Mutations in a minibinder against a bacterial COQ10 START domain protein

The site posed a mixed chemical problem: leucine, isoleucine, methionine and phenylalanine side chains lay among lysines and serines, spread mainly over loops and a helix. A binder had to accommodate nonpolar surface and charged groups side by side. The target was a bacterial coenzyme Q-binding protein COQ10 START domain-containing protein, and the starting design was a helical minibinder of 65 residues.

Target sequence: MPQAQRTEVWNAPIETVFHVLQDYDSYPEFVDGCSSTKVLSKDESGAEVEFGINLIKKFKYILELKHNQPNEITWSFKSGDIFKKNEGHWKLKDLGEGKTEVNYALEVEIKGFAPKSMVNSLTEKNLPAMLKSYHDRCLNQ

Starting design: ETTIEANVRNLRKFYTLEELKNMTVDQIENALVIAHIIYPEVPEDYMQRNSKRLAREVLREVRSQ

The predicted pose of the binder on its target:
Amino acid sequence: MPQAQRTEVWNAPIETVFHVLQDYDSYPEFVDGCSSTKVLSKDESGAEVEFGINLIKKFKYILELKHNQPNEITWSFKSGDIFKKNEGHWKLKDLGEGKTEVNYALEVEIKGFAPKSMVNSLTEKNLPAMLKSYHDRCLNQ
Amino acid sequence: ETTIEANVRNLRKFYTLEELKNMTVDQIENALVIAHIIYPEVPEDYMQRNSKRLAREVLREVRSQ
């Protein structure tokens, strides 16, 4: 079971949503807490991206992302700071009329000792604001 | 309630007193950073600049209990 999962309906066409989700170079502009991105490789099937985050301290980590446009992005942790595991997905369903069903799931394990309850609290605290930032970006396309 | 006491209270939501007493300053600092994201008690820039000092003060407080 993923630690966090959320389904929302966004007021944007599925191709707009998919574009925003994989526009990794732009993440520092709108994703709260994301201080930098570096696309190490990218093609039609996916990407390898280094994310820099500012969670009080700066951390960098690399995710390997797989794309099934326009319906799905999945990722897993490749290397870097803070994480022992970081994997999840965006799953998109076209609802028509300029609306998209968006399912986000995340499973995280942090290096060192962090109790499961602490990790769960961290993800639950941040998830709504993060999803709102992506949704807002879609609305301003 | 002091800032130190508030941070101890928030850590106690996730760790026992005995666990905290046996942690290093670095372990306390990492726990404080994560707890701050969940329950902010100070401004972010204050935590960024003072996280190690706060960790030492928190550990001192925990060990006095």

All structures were predicted, and every binding outcome was computed from their interfaces rather than measured. Each variant was made from, and compared with, the best design so far, called the incumbent. Mutations always refer to the binder.

1. F14K+E29P was predicted to weaken binding. In the starting design, F14 on helix 1 lay against target S117, M118 and S121, while E29 on helix 3 formed a salt bridge with target K57. The variant could not be placed reliably. A charge beside methionine, a lost ion pair and a proline within a helix were all plausible causes.

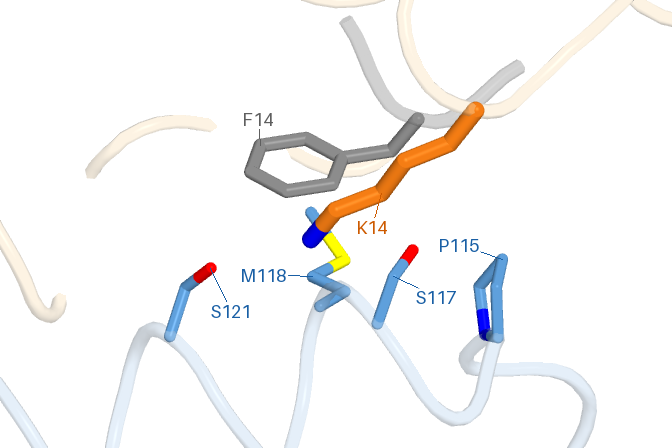
F14K is shown near target P115, S117, M118 and S121, with the variant laid onto the earlier design's pose, the old side chain gray, the new one orange and target residues blue. These views use one predicted model apiece and draw its polar contacts as dashes; the text follows the consensus of the predictions, so the two can differ.

2. F14I ranked lower than the incumbent and gave no dependable binding geometry. Nonpolar character alone thus seemed insufficient here: a β-branched isoleucine probably could not cover target S117, M118 and S121 as the flat ring had.

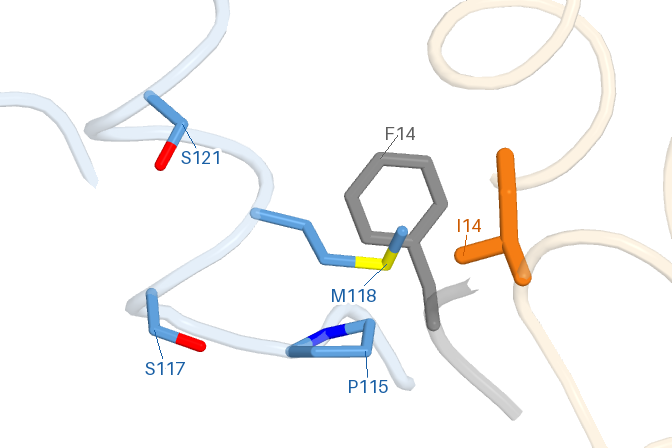
F14I is shown beside target P115, S117, M118 and S121.

3. With Y15W+E44N, the design was predicted to bind more weakly. The binder's loop residue Y15 had rested on target F113, P115 and M118, and E44 on helix 4 had met target I56. The new complex was uncertain, and this comparison alone could not separate the larger ring from the removed charge.

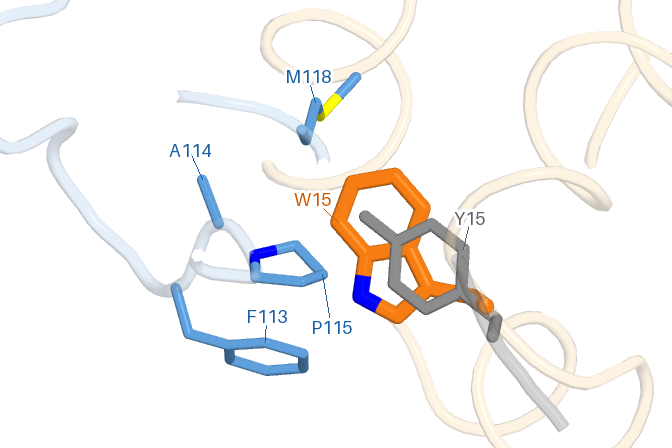
Y15W is shown with target F113, A114, P115 and M118.

4. E44L left predicted binding essentially unchanged and was not kept. Glutamate had lain against target I56, whereas leucine only grazed L55 and I56. Elsewhere, binder N30 gained a hydrogen bond to target K57. The leucine apparently buried too little surface to profit from being nonpolar.

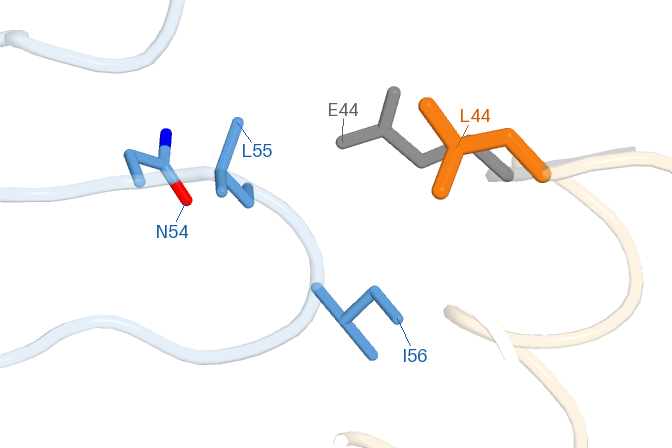
E44L is shown near target N54, L55 and I56.

5. I34V+S51A ranked lower. I34 on helix 3 had contacted target M118, while S51 on helix 4 had only brushed target K57. Shortening the isoleucine may have loosened the packing, but the variant's placement was unreliable and neither mutation was tested alone.

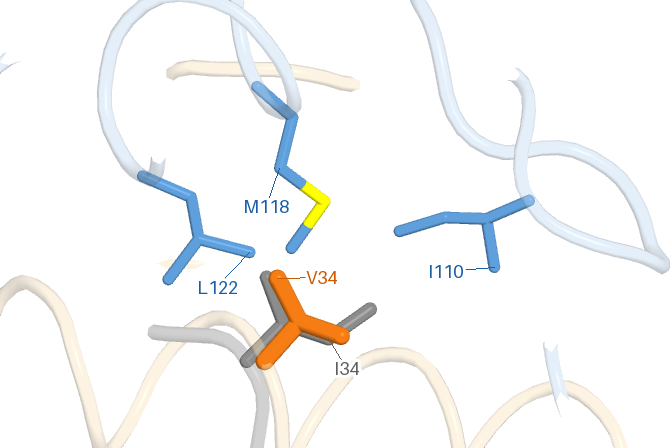
I34V is shown with target I110, M118 and L122.

6. Y15I+E44N ranked level with the incumbent, which stayed in place. I15 retained target F113 and P115 but not M118, and N44 still met target I56. Binder I34 gained contact with target L122, while binder V33 lost target I56. Since variant 3 differed from this one only at position 15, tryptophan was its likely liability.

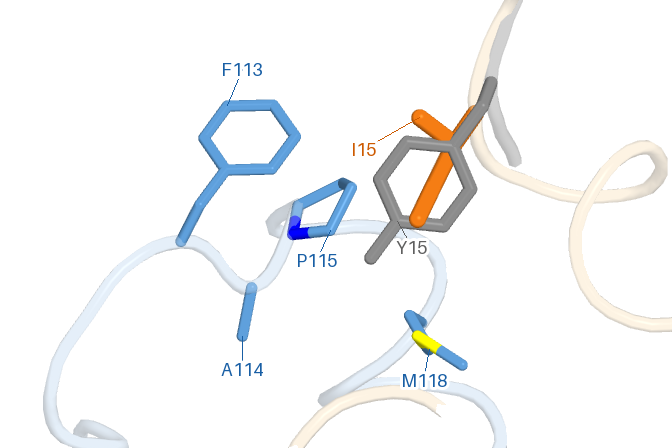
Y15I is shown beside target F113, A114, P115 and M118.

7. N30Q was predicted to strengthen binding, and the variant became the incumbent. On helix 3, asparagine had scarcely reached target K57, whereas glutamine formed a hydrogen bond to the backbone of target K111. The extra methylene probably brought the amide within reach of this loop, where backbone groups can be free to accept a partner.

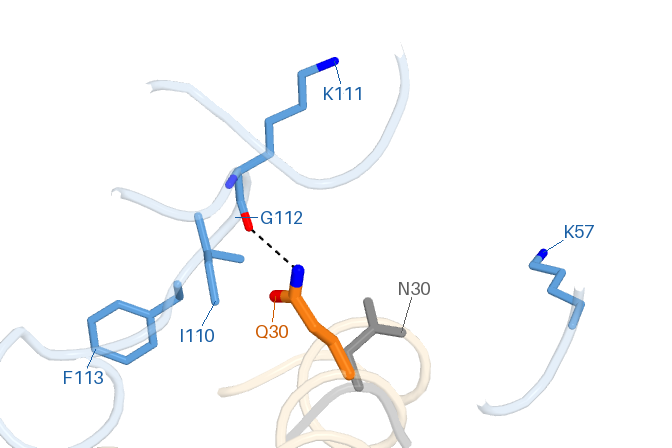
N30Q is shown with target K57, I110, K111, G112 and F113.

8. I38W+Y39D ranked far lower. I38 on helix 3 had sat against target S121 and L122, and the adjoining loop residue Y39 had made no consistent target contact. No credible complex emerged. Either the bulky indole or the new charge could have been responsible.

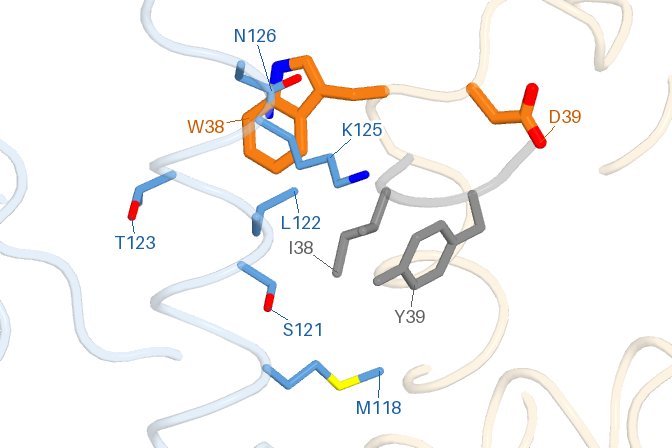
I38W+Y39D is laid onto the earlier design's pose near target M118, S121, L122, T123, K125 and N126.

9. The V33I+I37A variant was predicted to bind more tightly, and both helix 3 mutations were carried forward. Valine had contacted only target I56, while I33 spanned L55, I56 and K57. Position 37 gave up its packing against target L55 and L122, with alanine merely skimming those residues and K125. Broader coverage of the loop, relief of crowding or both may have contributed.

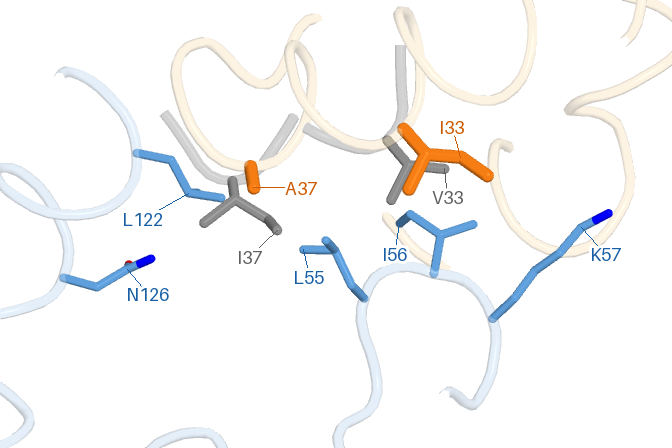
V33I+I37A is shown with target L55, I56, K57, L122 and N126.

10. M23A ranked higher and was retained. Methionine in this binder loop had no persistent target contact, but alanine settled against target F113. Binder A31 also gained contact with F113, and Q30 added a hydrogen bond to its backbone. The smaller side chain seemingly made room for the target's ring to approach.

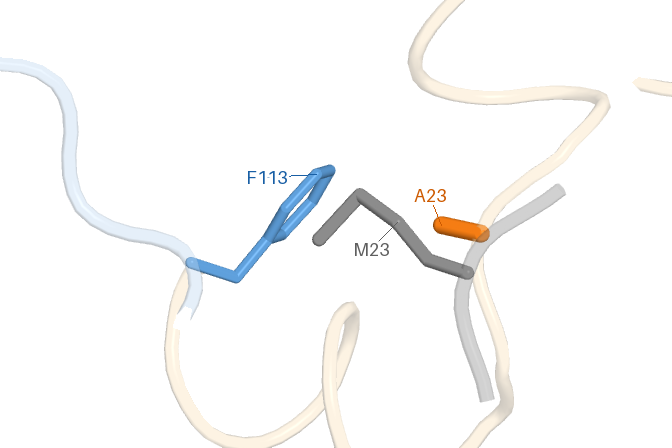
M23A is shown beside target F113.

11. For Q27L, the prediction was weaker binding. Both glutamine and leucine at this helix 3 position lay against target F113, so the contacts did not explain the decline. An aromatic neighbour was evidently no guarantee that a more hydrophobic residue would help.

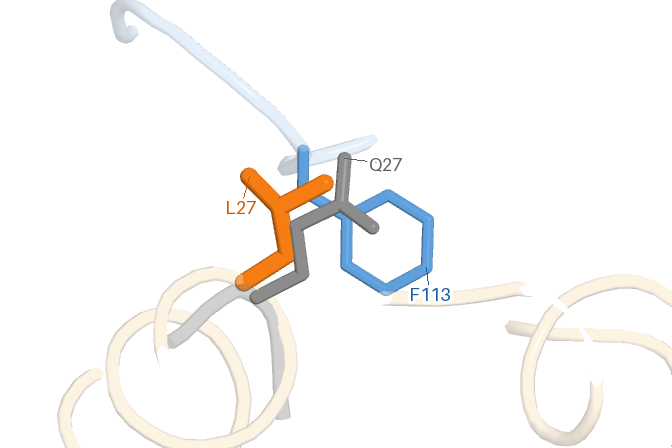
Q27L is shown with target F113.

12. T3I made no appreciable difference to the ranking and was not adopted. Neither side chain at this helix 1 position engaged the target consistently, as expected for a residue outside the interface.

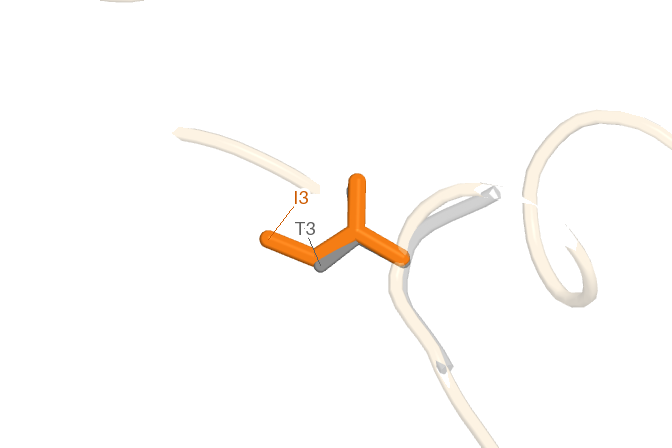
T3I is shown with no target residue close enough to be drawn.

13. A23K+I33K was predicted to weaken binding greatly. K23 lost the contact with target F113, and K33 kept only target I56. Binder Y15 and Q27 also parted from F113, and the salt bridge from E29 to target K57 disappeared. New contacts, from binder I34 to target F113 and a backbone hydrogen bond from binder I38 to target K125, did not compensate. Long, charged side chains probably suited these packing sites poorly, though their separate effects were unresolved.

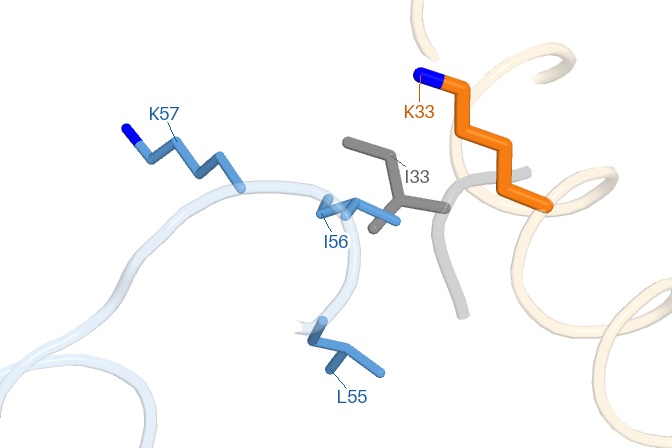
I33K is shown near target L55, I56 and K57.

14. Q48E ranked about the same, leaving the incumbent unchanged. Glutamate on helix 4 contacted target I56 as glutamine had, suggesting that this contact depended little on the charge of the terminal group.

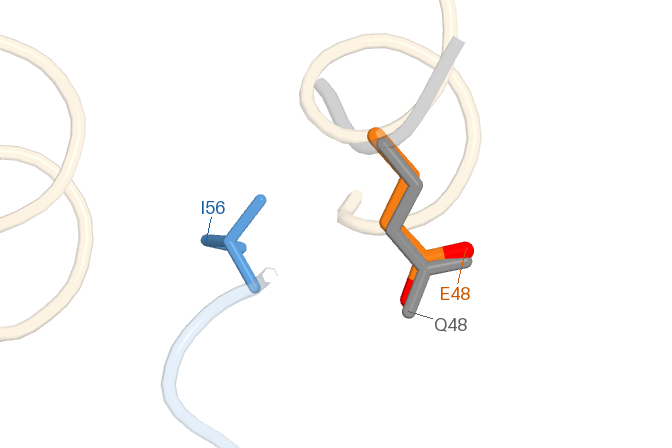
Q48E is shown beside target I56.

15. With I38W alone, the design was predicted to bind far more weakly. Tryptophan still met target S121 and L122, but binder E29 lost its salt bridge to target K57, and binder A31 lost target F113. The large ring may have shifted the binder away from these partners. This mutation could therefore have accounted for the large drop in variant 8 even without Y39D.

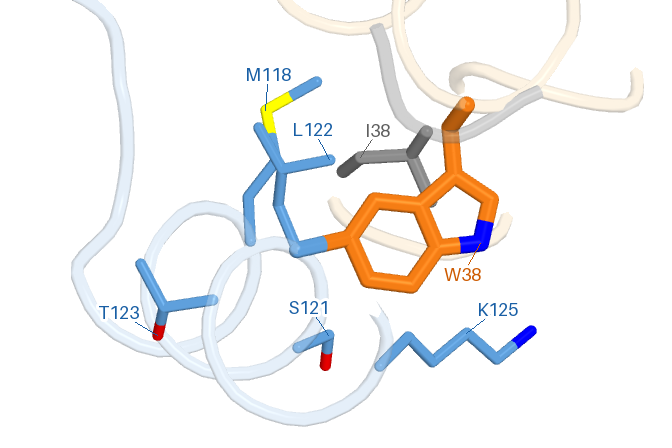
I38W is shown with target M118, S121, L122, T123 and K125.

16. Q48Y had little effect on predicted binding and was not kept. Tyrosine preserved the contact with target I56. Amide, acid and aromatic side chains had thus ranked alike, pointing to a permissive position.

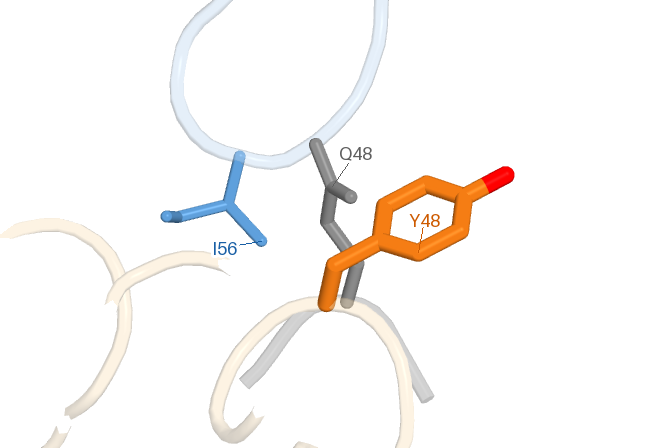
Q48Y is shown beside target I56.

The best design overall was variant 10, which carried M23A+N30Q+V33I+I37A. It ranked far higher than the starting design, and its interface was predicted with confidence.

Final design: ETTIEANVRNLRKFYTLEELKNATVDQIEQALIIAHAIYPEVPEDYMQRNSKRLAREVLREVRSQ

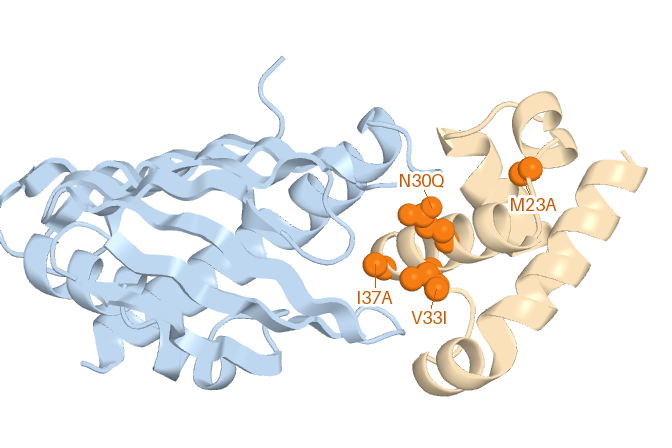
The whole final complex is shown with the target pale blue, the binder pale orange and the side chains that differ from the start as orange spheres.

The predictions favored a closely fitted, largely nonpolar interface centred on binder helix 3. Isoleucine at 33 covered the target's L55 to K57 loop, with binder H36, M47 and Q48 also meeting I56, and it was favored together with alanine at 37. Binder I34 and I38 supplied medium-sized aliphatic packing against target I110, M118, S121 and L122, while position 14 preferred phenylalanine to isoleucine against the target helix. Target F113 was best accommodated by a small alanine at 23, alongside binder Y15, Q27 and A31. The polar anchors were a glutamine at 30, long enough to reach the backbone of target K111 and F113, and a glutamate at 29 paired with target K57.

Binder positions 3, 44 and 48 tolerated the changes tried but offered no gain. The predictions disfavored isoleucine at 14, leucine at 27 and probably tryptophan at 15, as well as the pairs F14K+E29P and I34V+S51A. They weighed most heavily against the bulk of tryptophan at 38 and against lysines placed together at the packing positions 23 and 33.